# Swapping residues in a minibinder against RuvC

The starting design was a 65-residue minibinder that laid two helices, joined by a short loop, against a largely helical face of the bacterial Holliday junction resolvase RuvC.

Target: MKTKFQEDFILALYPFSRGFAFVLFKGPNSPFDWGIKEIKEKHKNAKILETIKELIDRYSPEVIVIEDALDHASRRSFRIKKLYRMLTHLAATEYIDLFRFSNSAVKEYFASVGATTKYEIALAIGRQIPAFGHRLPRIRKPWMSADPRQSLFDAAALGLVYYGSIGIPSPYNPVSS

Starting binder: MTKEEKIEKVREILKKNMEKNFPLLLKIAEEVDDEESFKKSEKVLRKAEKERLKFLIKEIKKIFS

Predicted starting complex, target first:
């Protein structure tokens, strides 16, 4: 049985140094499941791929959304860049459509509501998605380690940009609505 | 074979095809740590992906021939 558009699951993913965050959307601003998975195992990428495969098997998403971090300007580590390349192959193996958005594309999408930093974007999302409102990260200085809660919102932002790219109305970018 | 039996057979082929490649992906994730070796591994993955697609198309054609 095939389900179109607003009933299709979209899996947004954001890897970080200690694991990954995900948001499973069943429509714009309609998160169905989400989490921050910290991976303590030695082979982080293998365990992350296993966990993502479990999500794929459980929810059968039609789309995966990730950051576009493969260009030379990206500051992501080699391990994370390798993971992004492996996610391309996982999506191909699972016959899932994969979409990538750069940090610039995400920032541009949220700029119309005055959100330009990752933290400001998280605030904008938290105001619109009640389930995420109490999950906001602490404000961090550049020298401090990243708060894993920010990664949840980075994943959410990617999924929301995807919905905007296919023309779904959005409170974050009036041009997209 | 009925239409429903053909569709179910395609589903079985797709599921089995998908199951063959994930262990290879995991093995590469565990064992390959340098860029040059990873590029070689990606070539193997792409070849396997292409060969699987050709096999799938061939099997679907048989079912609906």
């Amino acid at each position: 049985m095939k389900t179109k558009f607003q009933e299709d699951f979209i899996l947004a993913l954001y890897p970080f140094s200690r694991g990954f965050a995900f948001v499973l959307f069943k429509g714009p601003n309609s998160p169905f499941d989400w989490g921050i998975k910290e991976i303590k195992e030695k082979h982080k990428n293998a365990k992350i791929l296993e966990t993502i495969k479990e999500l794929i098997d459980r929810y059968s998403p039609e789309v995966i959304v990730i950051e576009d971090a493969l260009d030379h300007a990206s500051r992501r580590s080699f391990r994370i860049k390798k993971l992004y390349r492996m996610l391309t192959h996982l999506a191909a193996t699972e016959y899932i459509d994969l979409f990538r958005f750069s940090n610039s594309a995400v920032k541009e999408y949220f700029a119309s509501v005055g959100a330009t930093t990752k933290y400001e974007i998280a605030l904008a999302i938290g105001r619109q998605i009640p389930a995420f409102g109490h999950r906001l990260p602490r404000i961090r200085k550049p020298w401090m380690s990243a708060d894993p809660r920010q990664s949840l919102f980075d994943a959410a932002a990617l999924g929301l940009v995807y919905y905007g790219s296919i023309g779904i109305p959005s409170p974050y970018n009036p041009v997209s609505s | 074979m009925t239409k429903e039996e053909k569709i179910e057979k395609v589903r079985e082929i797709l599921k089995k095809n998908m199951e063959k490649n994930f262990p290879l992906l995991l093995k590469i994730a565990e064992e390959v740590d340098d860029e040059e070796s990873f590029k070689k591994s990606e070539k193997v993955l792409r070849k396997a992906e292409k060969e699987r697609l050709k096999f799938l198309i061939k099997e679907i054609k048989k079912i609906f021939s």

No experiment backs the structures or binding outcomes described here; all are predictions.

The binder's first helix ran from target Tyr95, past Leu90 and Met86, to His43. Its loop met target Lys82, and its second helix returned along target Phe78, Arg85 and His89. Each round was compared with the baseline, the best design up to that point.

## Round 1: Phe22Leu/Ala48Val

In the binder's first helix, Phe22 lay against target Leu49, Glu50, Lys53 and Leu90; Ala48, in the second, had no lasting contact. The pair was predicted to strengthen binding and became the baseline. Leu22 kept only target Lys53 and Val48 found no partner, though binder Ala29 gained a backbone hydrogen bond to target Lys82. These contacts did not clearly explain the gain.

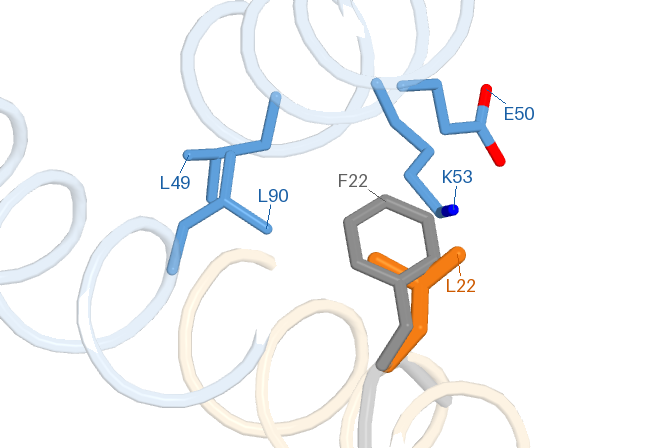
Phe22Leu, with the old side chain gray, the new one orange, and target Leu49, Glu50, Lys53 and Leu90 blue. The close-ups each come from a single predicted structure, whose polar contacts are dashed; the description keeps to bonds found in a majority of the models.

## Round 2: Glu42Lys

The binder's second-helix Glu42 formed a salt bridge with target Arg85 and a hydrogen bond with His89. The variant was far less likely to bind, by the model, and was dropped. It could not be placed reliably, perhaps because lysine put a positive charge beside the arginine.

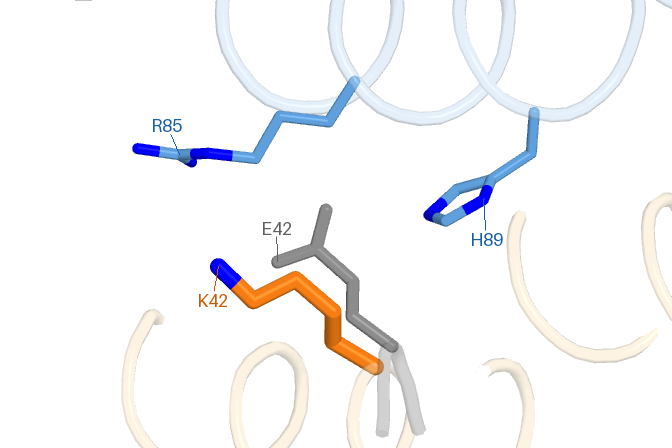
Glu42Lys beside target Arg85 and His89.

## Round 3: Val32Gly

Binder Val32, in the loop, hydrogen-bonded through its backbone to target Lys82. The predicted effect was positive, and the swap was kept. Gly32 retained that bond, while binder Ile28 replaced Ala29 as another backbone partner for the lysine. Glycine's flexibility may have let the loop settle better, despite some lost contact with target Arg85.

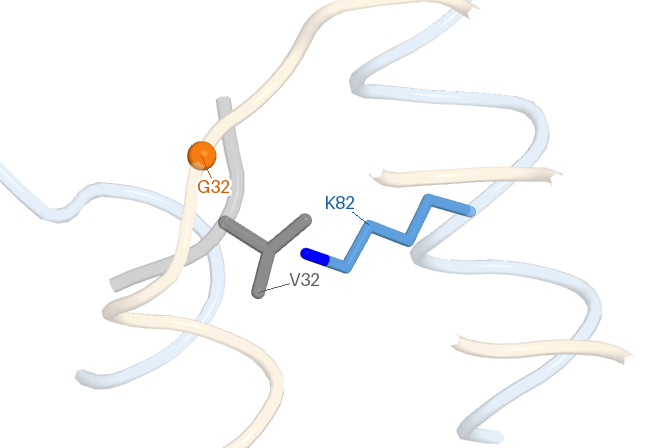
Val32Gly near target Lys82, with the old binder laid onto the new pose.

## Round 4: Asn21His/Ile28Leu/Glu35Tyr/Arg52Gln

Binder Asn21 hydrogen-bonded to target Thr93, Ile28 met target Lys82 and Met86, Glu35 leaned on target Phe78, and Arg52 grazed target His89 and Thr93. Predicted binding was about the same, so the baseline stood. His21 added a hydrogen bond to target His89, while Leu28 lost target Met86; gains and losses may have cancelled.

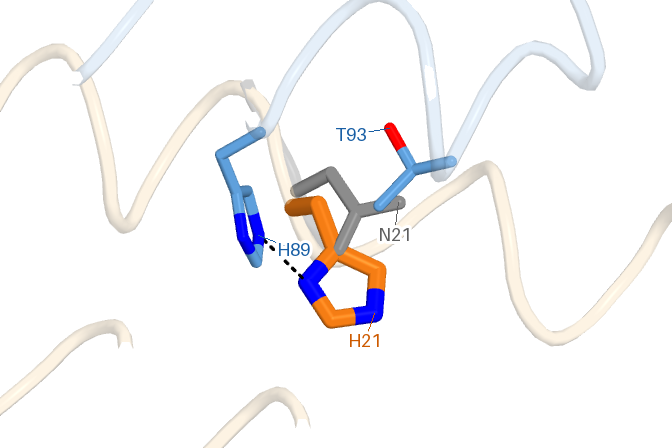
Asn21His with target His89 and Thr93.

## Round 5: Leu45Glu

Leu45, in the binder's second helix, rested on target Arg85, Met86 and His89. The modelled interaction got much weaker, and leucine stayed. Glu45 made a salt bridge to target Arg85 and a hydrogen bond to His89, but lost Met86. The new polar bonds probably could not repay the cost of losing hydrophobic packing and partly burying a charge.

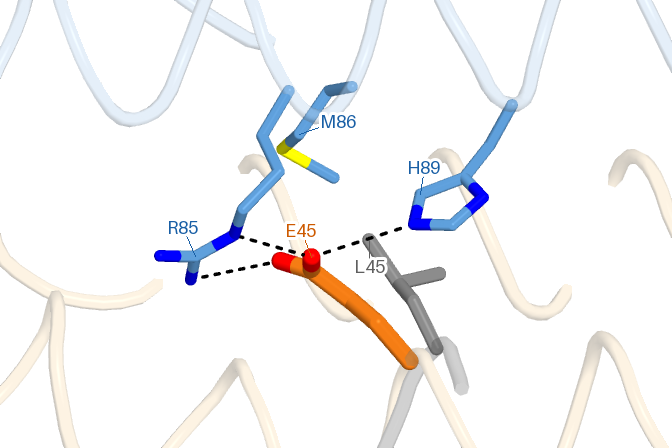
Leu45Glu among target Arg85, Met86 and His89.

## Round 6: Glu30Asp/Asp33Lys/Phe38Met/Leu45Met

Binder Glu30 touched target His43, and Asp33 shared a backbone hydrogen bond with target Arg79. Binder Phe38 covered target Phe78, Lys81 and Lys82, while Leu45 spanned target Arg85, Met86 and His89. The set was computed to be unfavorable and was discarded. Asp30 gained hydrogen bonds to the target backbone, but Lys33 lost target Arg79 and Met45 kept only target His89. Either loss could have mattered.

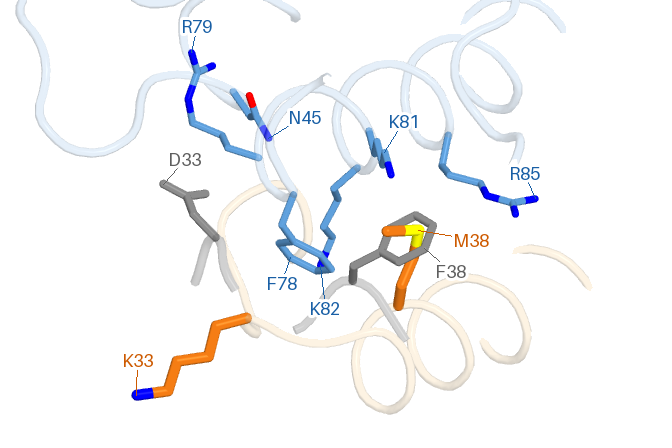
Phe38Met and Asp33Lys near target Phe78, Arg79, Lys81, Lys82 and Arg85.

## Round 7: Asn17Asp/Leu22Phe/Glu30Lys/Glu51Lys

Along the binder's first helix, Asn17 brushed target Tyr95, Leu22 touched target Lys53, and Glu30 met target His43. Second-helix Glu51 had no regular partner. The modelled interaction got stronger, and all four swaps were carried forward.

Asp17 hydrogen-bonded to target Tyr95, the restored Phe22 regained target Leu49, Glu50 and Leu90, and Lys30 added target Ala46. Broader coverage by the first helix plausibly helped, although no swap was isolated.

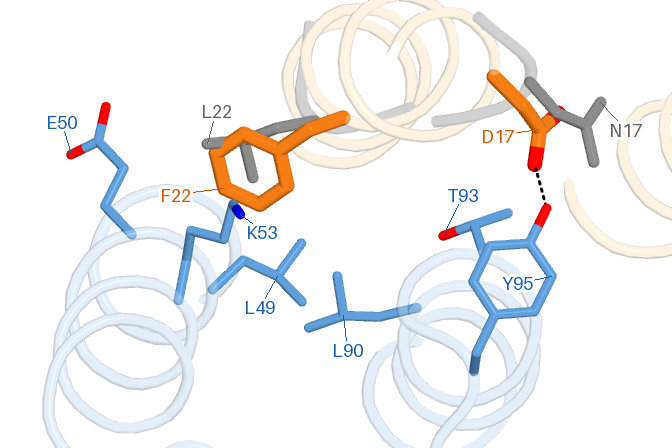
Leu22Phe and Asn17Asp with target Leu49, Glu50, Lys53, Leu90 and Tyr95.

## Round 8: Ala29Phe

Near the end of the binder's first helix, Ala29 nestled against target Asn45, Ala46 and Met86. The swap was predicted to weaken binding sharply and was rejected. Phe29 retained only target Met86, and neighboring binder Ile28 lost target Lys82 and Met86. The ring was probably too large for a space that suited a methyl group.

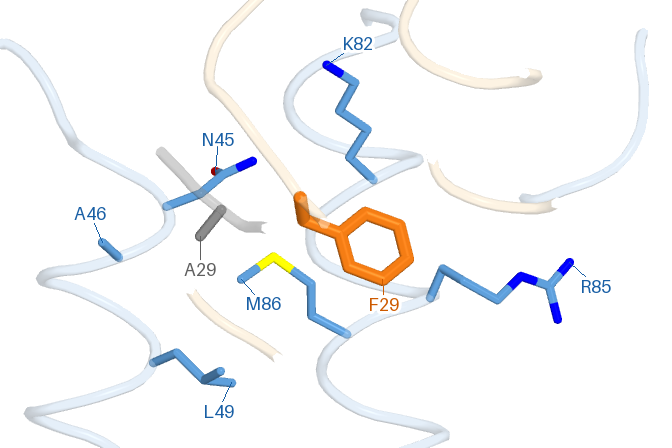
Ala29Phe near target Asn45, Ala46, Lys82 and Met86.

## Round 9: Asp17Ile/Asp33Trp/Leu45Ser/Arg52Leu

Binder Asp17 and Arg52 both hydrogen-bonded to target Tyr95, the arginine also reaching target Ala92 and Thr93. Binder Asp33 held target Arg79, and Leu45 lay on target Arg85, Met86 and His89. The predicted effect was strongly negative, leaving the baseline in place. No dependable pose emerged; removing polar links and hydrophobic packing together may have cost too much.

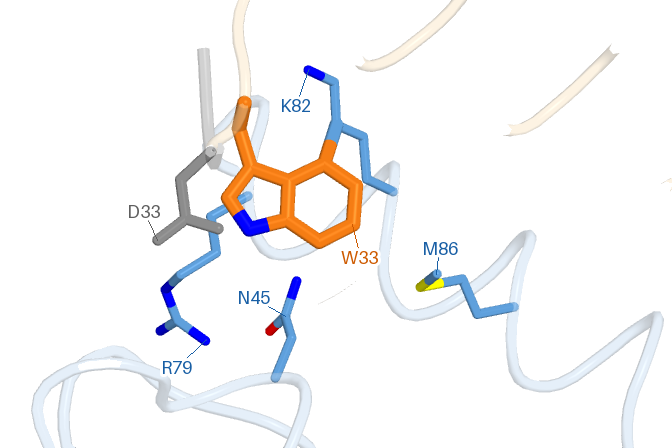
Asp33Trp with target Asn45, Arg79, Lys82 and Met86.

## Round 10: Ala29Pro/Asp33Glu/Glu35Phe/Glu42His

Binder Ala29 sat against target Asn45, Ala46 and Met86, while binder Asp33, Glu35 and Glu42 touched target Arg79, Phe78 and Arg85, respectively. By the model, this variant was much less likely to bind, and it was set aside. Its placement was too uncertain to read contacts. Proline may have distorted the first helix's end, though the other swaps could also have contributed.

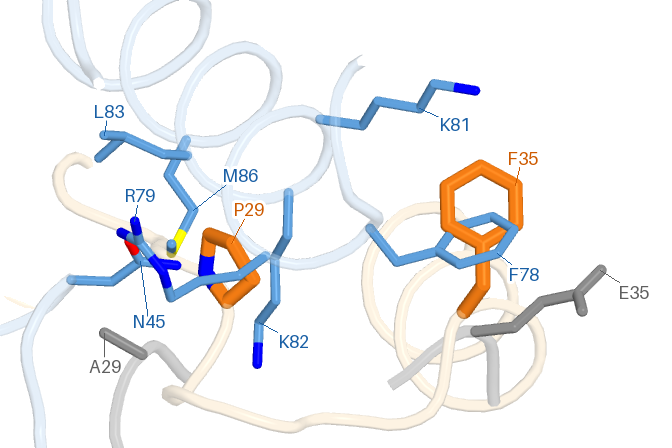
Ala29Pro and Glu35Phe, laid onto the earlier design's pose, near target Asn45, Phe78 and Met86.

## Round 11: Asn21Gln/Leu25Ile/Asp34Asn/Arg46Glu

Binder Asn21 contacted target His89 and Thr93, and Leu25 lay on target Met86, His89 and Leu90. Binder Asp34 and Arg46 only skimmed target Phe78 and Arg85, respectively. The computed effect was roughly neutral, and nothing was kept. Gln21 preserved its predecessor's contacts and Ile25 traded target Met86 for Leu49, suggesting that similar side chains could do similar work.

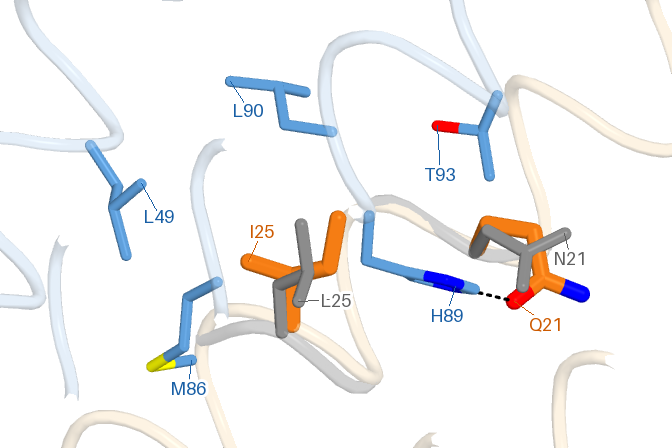
Leu25Ile and Asn21Gln with target Leu49, Met86, His89, Leu90 and Thr93.

## Round 12: Ile13Leu

Ile13, in the binder's first helix, had no persistent target contact. The modelled interaction hardly changed, and isoleucine remained. Leu13 also stayed clear of the target, as might be expected for a conservative swap outside the interface.

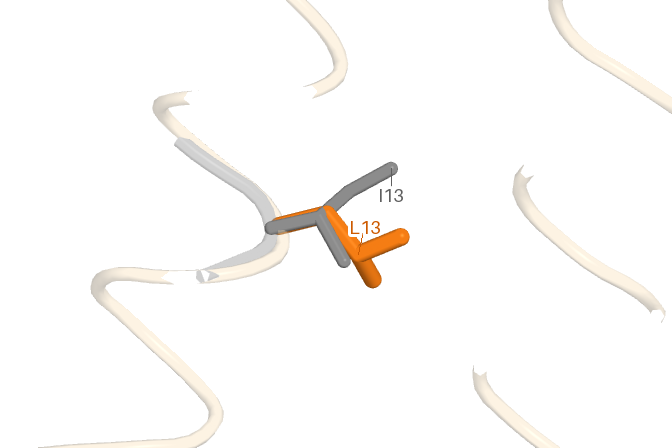
Ile13Leu, with no target residue close enough to draw.

## Round 13: Pro23Ala

Binder Pro23 lay within the first helix without engaging the target. The swap was computed to be favorable and joined the baseline. Ala23 made no lasting contact either, and binder Asp17 and Met18 lost target Tyr95, so contacts did not explain the result. Alanine may have steadied the helix by restoring the backbone hydrogen bond that proline cannot donate.

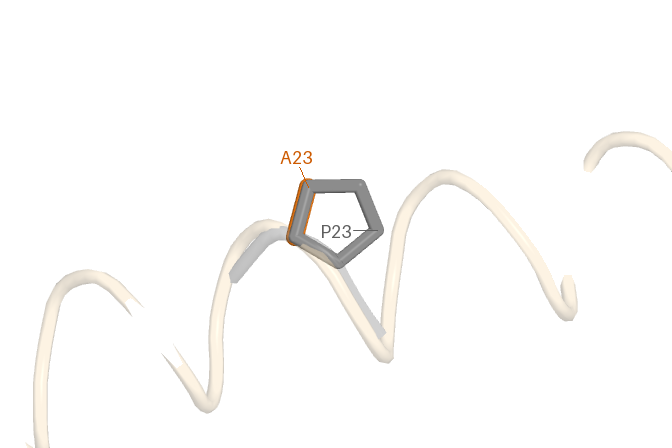
Pro23Ala, with no target residue near enough to show.

## Round 14: Leu14Pro/Leu25Tyr/Glu31Asp/Val48Ile

Binder Leu25 rested on target Met86, His89 and Leu90, while binder Leu14, Glu31 and Val48 lightly touched target Tyr95, Lys82 and His89, respectively. The set was predicted to weaken binding greatly and was dropped. Tyr25 hydrogen-bonded to target Thr93 and the His89 backbone but lost Met86. That loss, or a helix-disrupting proline at binder position 14, could have been responsible.

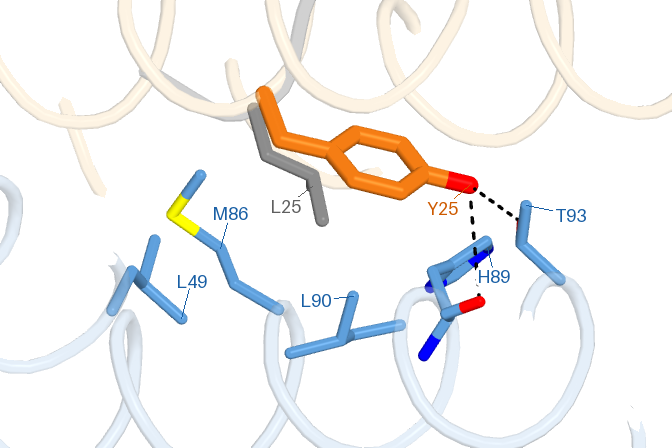
Leu25Tyr among target Leu49, Met86, His89, Leu90 and Thr93.

## Round 15: Glu42Trp

In this baseline, binder Glu42 simply leaned against target Arg85. The swap was computed to be highly unfavorable, so glutamate stayed. Trp42 spread across target Arg85, Met86 and His89, but binder Ile28 and Ser37 lost hydrogen bonds to target Lys82, as did Asp33 to target Arg79. The bulky ring may have displaced the loop region; like lysine and histidine before it, it also removed a negative charge beside the target's Arg85.

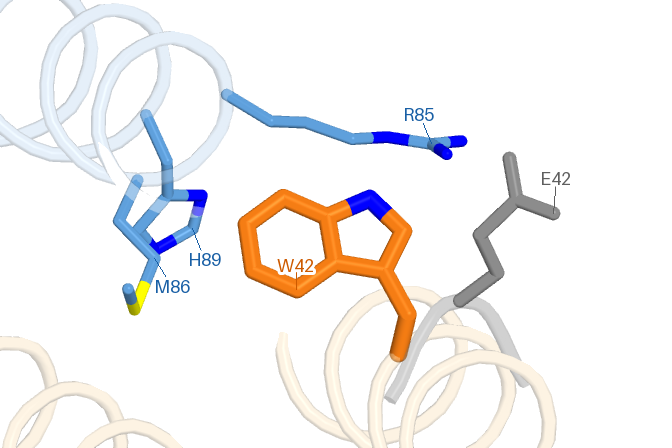
Glu42Trp near target Arg85, Met86 and His89, with the old binder laid onto the new pose.

## The resulting design

The best design came from round 13 and carried Asn17Asp/Pro23Ala/Glu30Lys/Val32Gly/Ala48Val/Glu51Lys, with position 22 back at phenylalanine. By the model, it was far more likely to bind than the starting design, and its interface was predicted with confidence.

Final binder: MTKEEKIEKVREILKKDMEKNFALLLKIAKEGDDEESFKKSEKVLRKVEKKRLKFLIKEIKKIFS

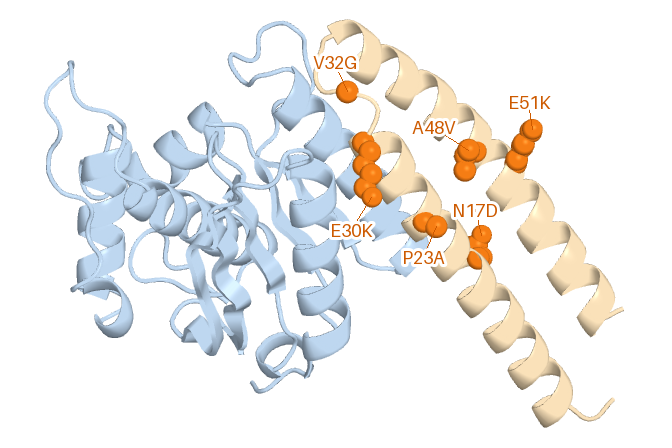
The final complex, with the target pale blue, the binder pale orange, and side chains that differ from the start as orange spheres.

## What this target wants from a binder

The predictions favored a hydrophobic center, with binder Leu25, Ile28, Ala29 and Leu45 gathered around target Met86. Binder position 29 did best small, and position 45 as leucine; position 25 tolerated isoleucine in a combined swap. Binder Phe22 extended the patch to target Leu49 and Leu90, though leucine there also appeared in an improved design.

Around that center, the predictions favored glycine at binder position 32, backbone hydrogen bonds from the loop to target Arg79 and Lys82, and glutamate at position 42 beside target Arg85. Binder Phe38 covered target Phe78, Asn21 and Glu49 hydrogen-bonded to target His89, and Arg52 reached target Tyr95, although none of these was tested alone.

The predictions disfavored bulk at binder positions 29 and 42, a positive charge at 42, an acid at 45, and probably proline within the first helix. Extra hydrogen bonds did not rescue predicted binding in variants that gave up packing on target Met86.